# Editing a nanobody against a LysR family substrate-binding domain

A leucine on the target's C-terminal helix lay where side chains from all three CDRs of the starting nanobody (VHH) converged. The target was a LysR family substrate-binding domain-containing protein from Actinomycetes, and the sequence used may represent one domain of it. All structures were predicted, and every binding outcome was computed from the modelled interface rather than measured.

Target sequence: MDLVIRTGWTAHNITELLAGRLDAAFVRPPLDDAGLEFRHIAREELLVAVPADHPLARERRLTRGRIAAEPVILWPRENAPGMHDLISRQLWPDGGPRIVREEPDDEQLLLSVAAGTGIAPVPEGRARALRIPGVRLKRVTAPMPTVDLALAHPSANAAPALGGLLSLVDALAGP

Starting nanobody: DVQLQASGGGSVQAGGSLRLSCVASQNISGFVAIGWYRQVPGSQRERVALIVVYVKLYAGSVEGRFTISRDNAKNSIYLQMNNLKPEDSAVYYCRAFVRRDYWGQGTQVTVSS

Structure prediction before any mutation:
Amino acid sequence: MDLVIRTGWTAHNITELLAGRLDAAFVRPPLDDAGLEFRHIAREELLVAVPADHPLARERRLTRGRIAAEPVILWPRENAPGMHDLISRQLWPDGGPRIVREEPDDEQLLLSVAAGTGIAPVPEGRARALRIPGVRLKRVTAPMPTVDLALAHPSANAAPALGGLLSLVDALAGP
Amino acid sequence: DVQLQASGGGSVQAGGSLRLSCVASQNISGFVAIGWYRQVPGSQRERVALIVVYVKLYAGSVEGRFTISRDNAKNSIYLQMNNLKPEDSAVYYCRAFVRRDYWGQGTQVTVSS
Repeated sequence: MDLVIRTGWTAHNITELLAGRLDAAFVRPPLDDAGLEFRHIAREELLVAVPADHPLARERRLTRGRIAAEPVILWPRENAPGMHDLISRQLWPDGGPRIVREEPDDEQLLLSVAAGTGIAPVPEGRARALRIPGVRLKRVTAPMPTVDLALAHPSANAAPALGGLLSLVDALAGP
Repeated sequence: DVQLQASGGGSVQAGGSLRLSCVASQNISGFVAIGWYRQVPGSQRERVALIVVYVKLYAGSVEGRFTISRDNAKNSIYLQMNNLKPEDSAVYYCRAFVRRDYWGQGTQVTVSS
């Protein structure tokens, strides 16, 4: 029996897991729901995407002061409230981001960066997998901003194929 | 169904390099997890390197020496193995998870001291 698995929006995925419409989902903690089990996958560095022709693209690393000066593109908060707030606290500790555009799709979000609309935070693995032309990925000065990736599933009624996925996910994770 | 064909094994002296390939029978852009495992006779299959969604994870014993990658255009996953050691000798299997598990047939890697 095949699993129904989603890699999309954390808030939507949690709703679908609790309703029994998904067997598992990849999510971005922190999360606030008790009906689920979580398996840590990775802690990822959070990069800042800038337009390739932007002066920031030539910096080795970006300071939070330089980041605060720029217009920002983010996901709508309701799609992943915990991740949204965690990112904001890490990159804009002194008053939050100046959000000029909300993009629910991370590919469209990066395309908006390429078009010069603003800068955007993005997990390193996702940004490098998308490889959007016209974007440069910049590291931030210490403390290094991070987000987590986890696998979520219901606490009970595991589908037979879930065991294979769980064993794969448990493989390389240290405690 | 997805079929996985592993290749690229062979014999090499310690310190040498090999590149393993795994070709999938369908588009891999939607794969949830894909990676490489290895097994010596009489031992449990051990995890070597994974891409989970887009995150690369490595066993401690190979970190810094092995690199996993994917090429969606060729429906292929690769394991670049550098600075090989005799303890890396094993049958290497690729594994994929889309909606369930899929395994390749394995490819032998032998490293002589």

Residues are numbered sequentially along each chain, not by an antibody convention. The leucine, target L168, was contacted by binder A33 in CDR1, L50 in CDR2 and R95 in CDR3. CDR2 also covered a hydrophobic surface around target F26 and I41 and reached target R28 and R126, while CDR3 ran alongside the target's N-terminus.

## L50A

The CDR2 edit L50A increased predicted affinity over the starting design. The leucine had rested against target L168 and L172, whereas alanine only grazed L168. Binder Y37 replaced binder R47 as a hydrogen-bond partner for the backbone of target S167 and also met target A173. Binder R45 gained a backbone hydrogen bond with A173, and binder L57 lost contact with target L172. The smaller side chain may have let the framework settle against the helix. L50A was carried forward.

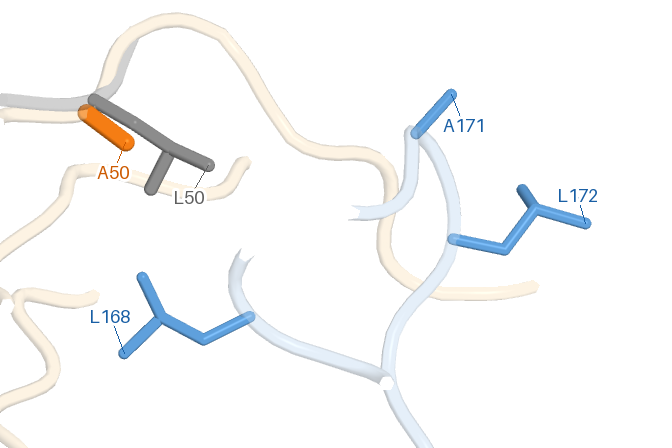
L50A is shown with the old side chain in gray, the new one in orange, and target L168, A171 and L172 in blue. Dashes in these pictures mark polar contacts in a single prediction; the text goes by what most predictions agree on, which may be fewer bonds.

## G30S

Predicted affinity was essentially unchanged by G30S in CDR1. Neither glycine nor serine made a persistent contact with the target, so the added hydroxyl apparently had nothing to engage. The L50A variant remained the best design so far.

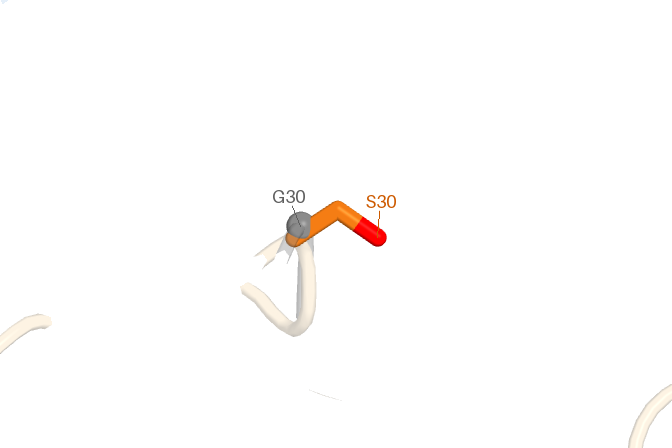
G30S is shown with no target residue near enough to be drawn.

## F97Y

In CDR3, F97Y decreased predicted affinity and was not retained. Tyrosine kept the phenylalanine's contacts with target L3, I5, G164 and L165 and added a hydrogen bond to the backbone of target A161. Binder R47 gained contact with target L172, but the links from binder Y37 and R45 to the helix disappeared. Those framework losses may have outweighed the new bond.

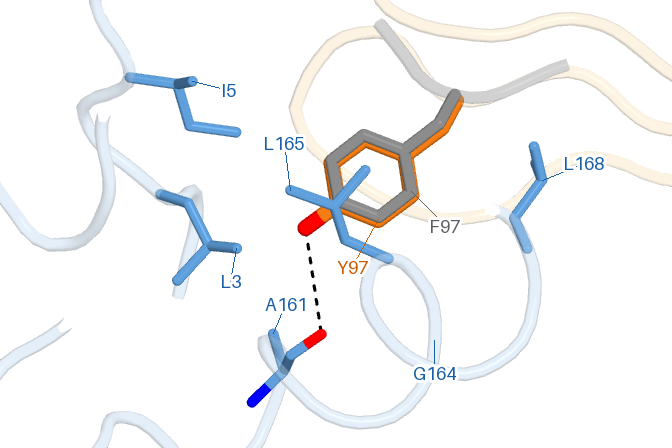
F97Y is shown with target L3, I5, A161, G164, L165 and L168.

## R95L

Predicted affinity increased with the CDR3 edit R95L. Arginine had hydrogen-bonded to target S167 and the backbone of G164 and had lain against L168, while leucine held no stable contact in this model. The pose shifted: binder V32 reached target L165, and binder R47 engaged S167 and L168, as binder A33 and Y37 lost their helix contacts. Removing a long, charged side chain may have allowed a better overall fit. L50A/R95L became the best design so far.

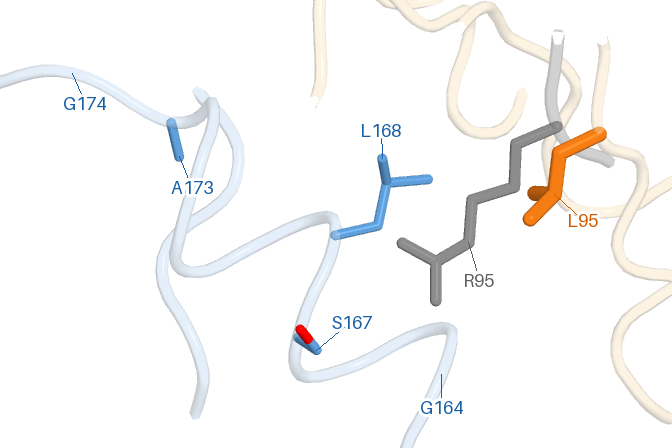
R95L is shown near target G164, S167 and L168.

## V98G

V98G, also in CDR3, produced a large increase in predicted affinity. Valine had only brushed target I5, glycine was similarly marginal against L3 and I5, and binder V32 lost its contact with target L165. These contacts did not explain the gain, although glycine may have permitted a more favorable loop conformation. The edit was kept, making L50A/R95L/V98G the best design so far.

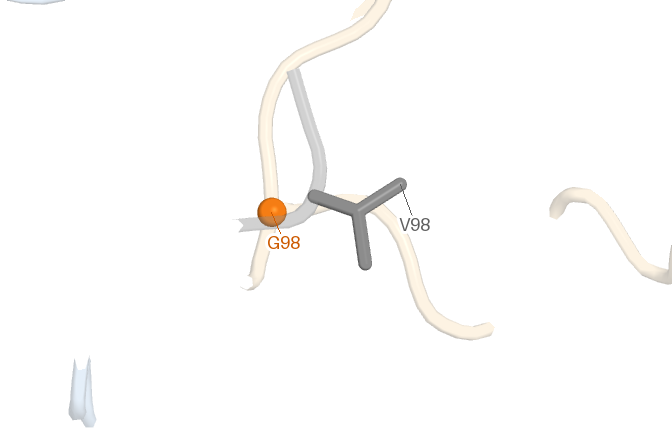
V98G is shown without target residues, none being close enough to draw.

## V55G

Predicted affinity decreased sharply with V55G in CDR2, and the edit was dropped. Valine had sat against I41 and A42 on a target strand. The variant could not be placed reliably on the target, so its contacts were uncertain. Lost hydrophobic packing and a looser CDR2 backbone were both plausible causes.

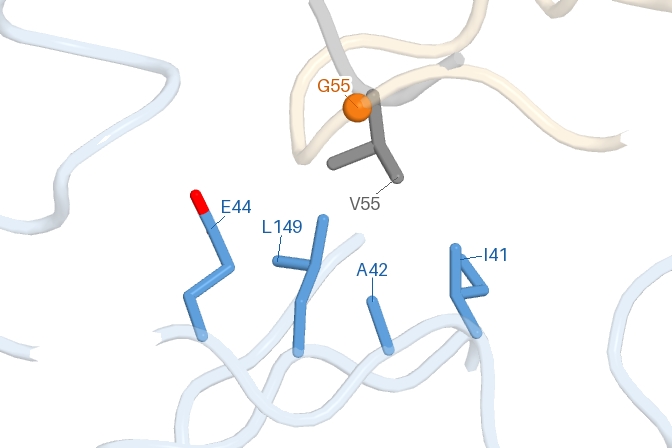
The V55G variant is overlaid on the earlier design's pose, beside target I41, A42, E44 and L149.

## V32N

The CDR1 variant V32N showed decreased predicted affinity and was set aside. Asparagine occupied the valine's place against target I5 and F26, and binder R100 gained packing with target D2. The likely cost was burying a polar amide against nonpolar side chains that could not replace its hydrogen bonds to water.

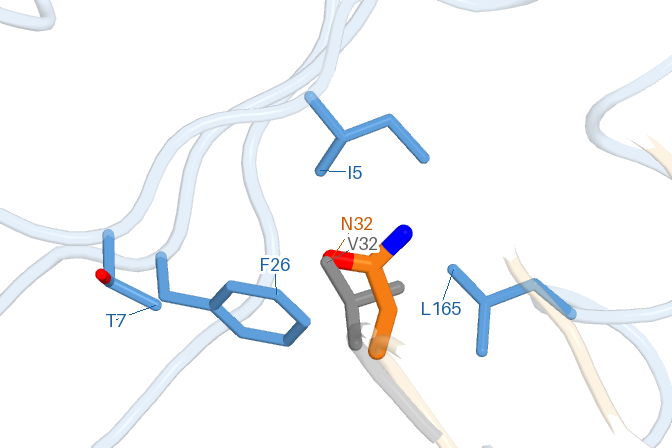
V32N is shown with target I5, T7, F26 and L165.

## F97Y on L50A/R95L/V98G

On this background, F97Y left predicted affinity about level and was not adopted. Both rings lay against target G164, L165 and L168, and tyrosine neither bonded to target A161 nor displaced other contacts. The contrast with the earlier F97Y variant suggested that the hydroxyl's effect depended on how the surrounding loop was seated.

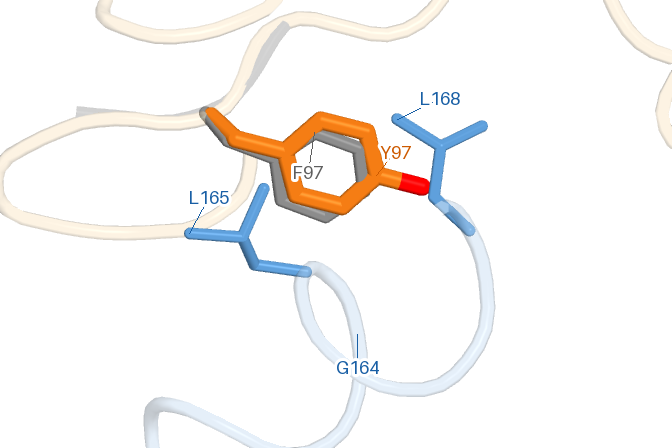
F97Y is shown beside target G164, L165 and L168.

## Y54K

A large decrease in predicted affinity followed Y54K in CDR2. Tyrosine had hydrogen-bonded to target R28 and E44 while contacting E44, G125 and R126. Lysine touched target G125, R126 and A129 but lacked those bonds and brought a positive charge close to R126. Binder V55 also exchanged target I41 for E44. Lost hydrogen bonding and charge repulsion probably both contributed, and tyrosine was retained.

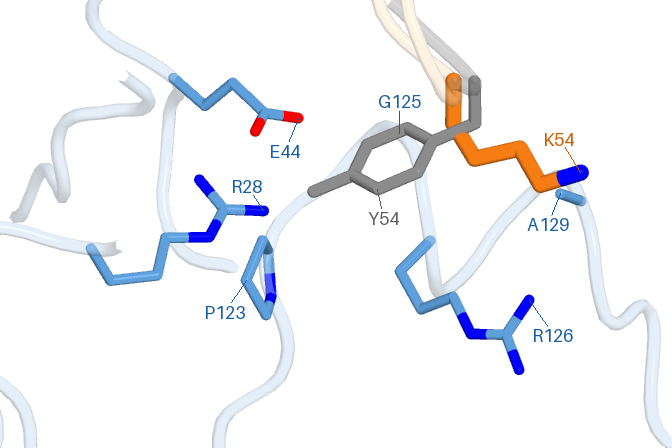
Y54K is shown among target R28, E44, G125, R126 and A129.

## V52I

The CDR2 edit V52I made no appreciable difference to predicted affinity. Isoleucine preserved the valine's contacts with target F26 and I41 and extended to V169. This hydrophobic surface seemed to accommodate the extra carbon without rewarding it, and valine stayed.

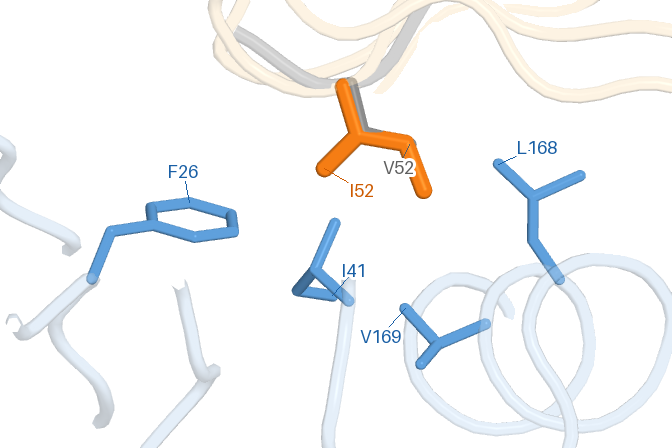
V52I is shown with target F26, I41, L168 and V169.

## A50M

A50M in CDR2 strongly decreased predicted affinity and was discarded. In the best design so far, alanine rested on target L168, whereas methionine also reached L172, as the original leucine had. Binder R47 and F97 gained contacts, but binder Y54 lost its packing with target E44, V55 parted from target I41, and R100 lost its salt bridge to target D2. Bulk against the helix appeared to disturb distant parts of the interface.

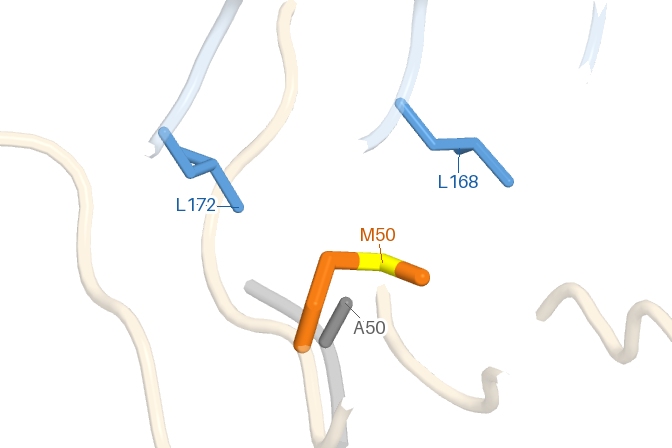
A50M is shown against target L168 and L172.

## L57N

Predicted affinity decreased markedly with the CDR2 edit L57N, which was not kept. Leucine had covered target L172 and A173, while asparagine met only L172. Binder Y37 and V52 gained helix contacts, but binder R47 left L172 and the salt bridge from binder R100 to target D2 was lost. A polar amide was probably a poor match for this nonpolar end of the helix.

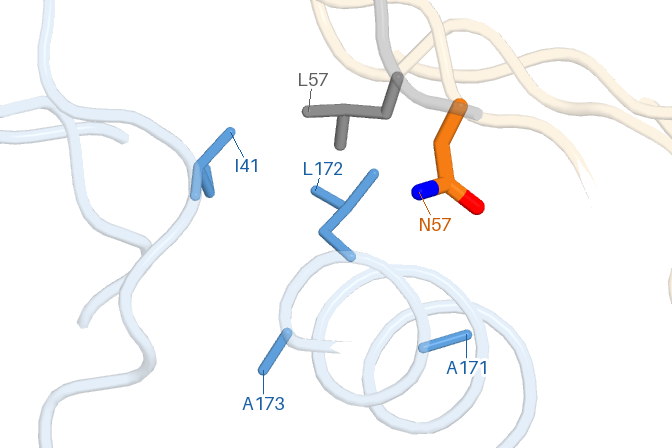
L57N is shown with target I41, A171, L172 and A173.

## R100K

With R100K in CDR3, predicted affinity held roughly steady. The arginine's salt bridge to target D2 gave way to simple packing by lysine. That particular bridge therefore seemed dispensable, at least while a positive charge remained nearby. The best design so far kept arginine.

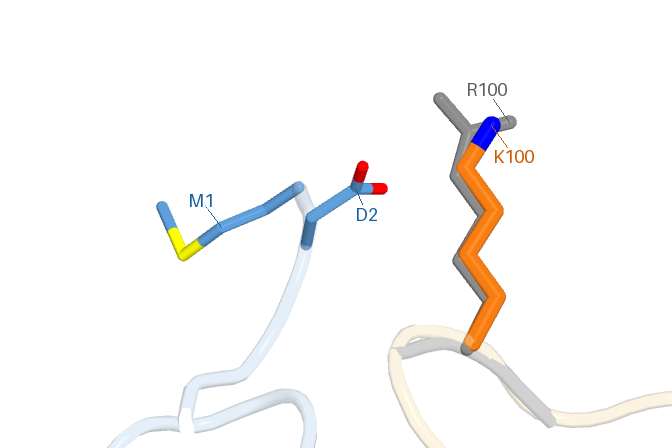
R100K is shown beside target M1 and D2.

## R99H

The CDR3 variant R99H had about the same predicted affinity as the best design so far and did not replace it. Like arginine, histidine lay against target D2 and formed a backbone-to-backbone hydrogen bond with target L3. Such a bond needs no particular side chain, which probably explained the tolerance.

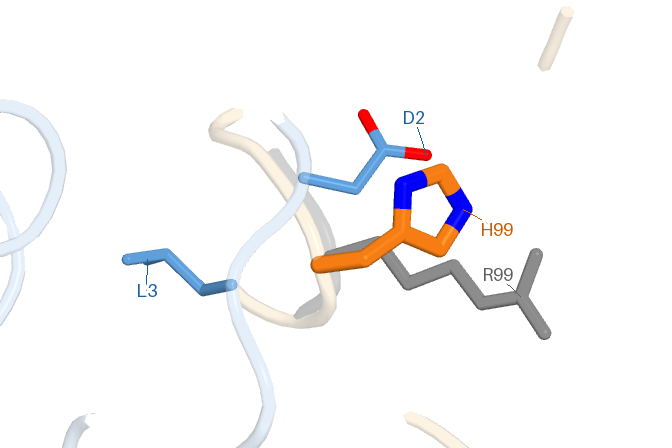
R99H is shown alongside target D2 and L3.

## A33L

A33L in CDR1 caused a steep decrease in predicted affinity. Alanine had only skimmed target L165 and L168, whereas leucine pressed against L168 and L172. Binder Y37 and F97 gained contacts, but binder R47 and A50 both lost L168, and binder Y54 lost its hydrogen bond to target E44. The larger side chain seemed to crowd its neighbors away from L168, and alanine was kept.

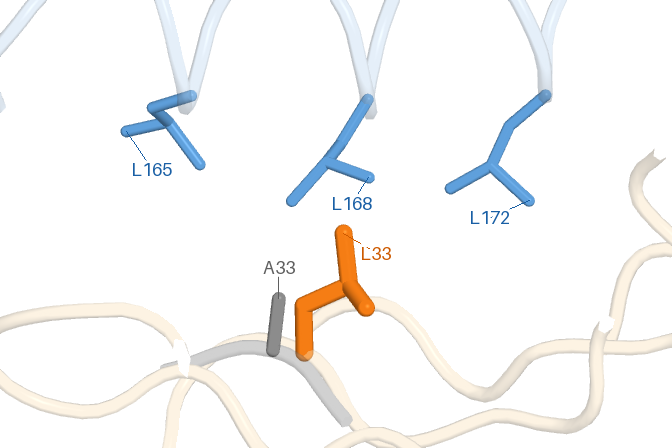
A33L is shown with target L165, L168 and L172.

## Y54R

Predicted affinity decreased greatly with Y54R in CDR2, and the edit was rejected. Arginine contacted target G125 and A129 but made none of the tyrosine's hydrogen bonds to R28 and E44, and its charge lay near target R126. Binder V55 again traded target I41 for E44. The resemblance to Y54K suggested that this site disfavored cations despite the nearby glutamate.

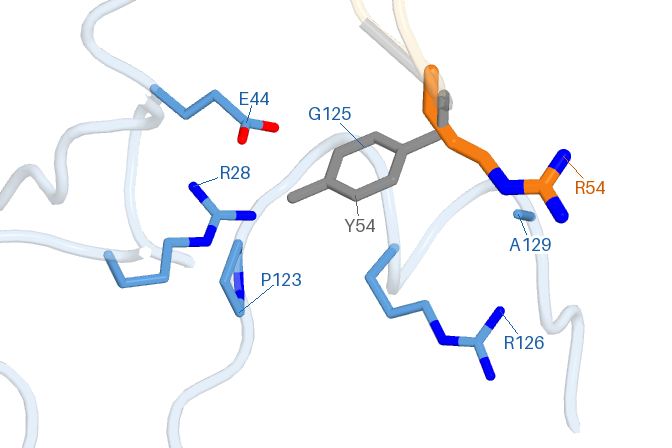
Y54R is shown among target R28, E44, G125, R126 and A129.

## V53L

V53L in CDR2 was neutral for predicted affinity and was not carried forward. Leucine maintained the valine's contacts with target T7 and F26 and added L149. As at binder position 52, a somewhat larger aliphatic side chain seemed to fit without benefit.

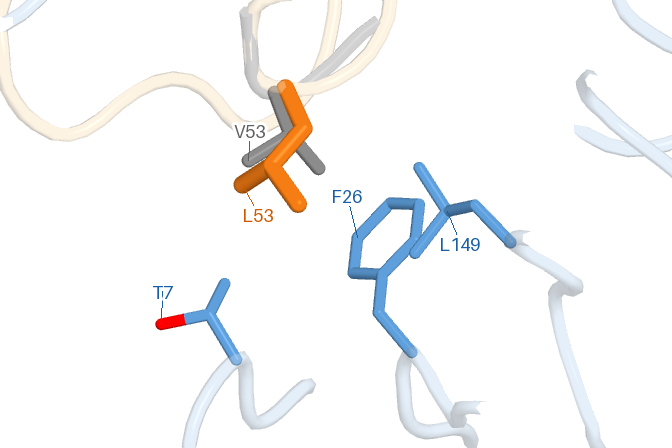
V53L is shown with target T7, F26 and L149.

## A50I

The CDR2 edit A50I gave a large decrease in predicted affinity and was not retained. Isoleucine added target L172 to the alanine's contact with L168, and binder A33 and V53 gained packing. However, binder Y54 lost its interactions with target R28 and E44, hydrogen-bonding to R126 instead. Leucine, methionine and isoleucine had each reached L172 and each fared worse than alanine, suggesting that bulk here interfered with the seating of the nanobody.

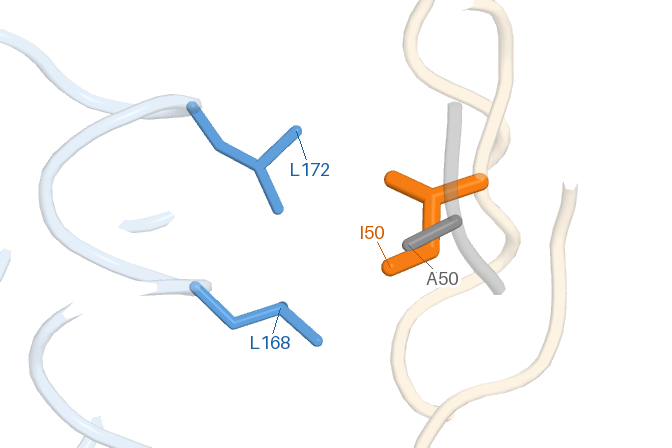
A50I is shown against target L168 and L172.

## L50A/R95L/V98G

The best design overall was L50A/R95L/V98G. Its predicted affinity was greatly increased over the start, and its interface was modelled with confidence. In this model binder L95 did rest against target L168, alongside binder R47, A50 and F97.

Final nanobody: DVQLQASGGGSVQAGGSLRLSCVASQNISGFVAIGWYRQVPGSQRERVAAIVVYVKLYAGSVEGRFTISRDNAKNSIYLQMNNLKPEDSAVYYCLAFGRRDYWGQGTQVTVSS

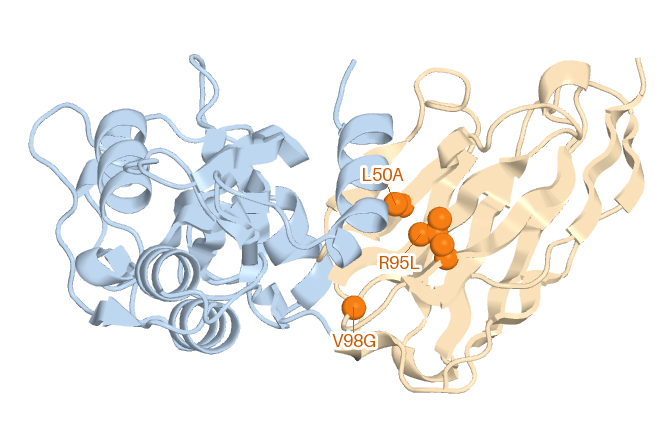
The whole final complex is shown with the target in pale blue, the binder in pale orange and the side chains that differ from the start as orange spheres.

Against this target, the predictions favored a binder that left room for the helix bearing L168: alanine at binder positions 33 and 50, leucine rather than arginine at 95, and glycine rather than valine in the adjoining loop at 98. Nonpolar side chains carried much of the surrounding interface, with binder V32 on target I5 and F26, V55 on I41 and A42, and L57 on L172 and A173. At binder position 54, the predictions favored tyrosine, an uncharged ring able to hydrogen-bond to target R28 and E44.

Slightly larger aliphatic residues were tolerated at binder positions 52 and 53, as were histidine at 99, lysine at 100 and, on the final background, tyrosine at 97. The changes to avoid, by these predictions, were bulk at 33 or 50, a positive charge at 54, a polar amide at 32 or 57, and removal of the side chain at 55.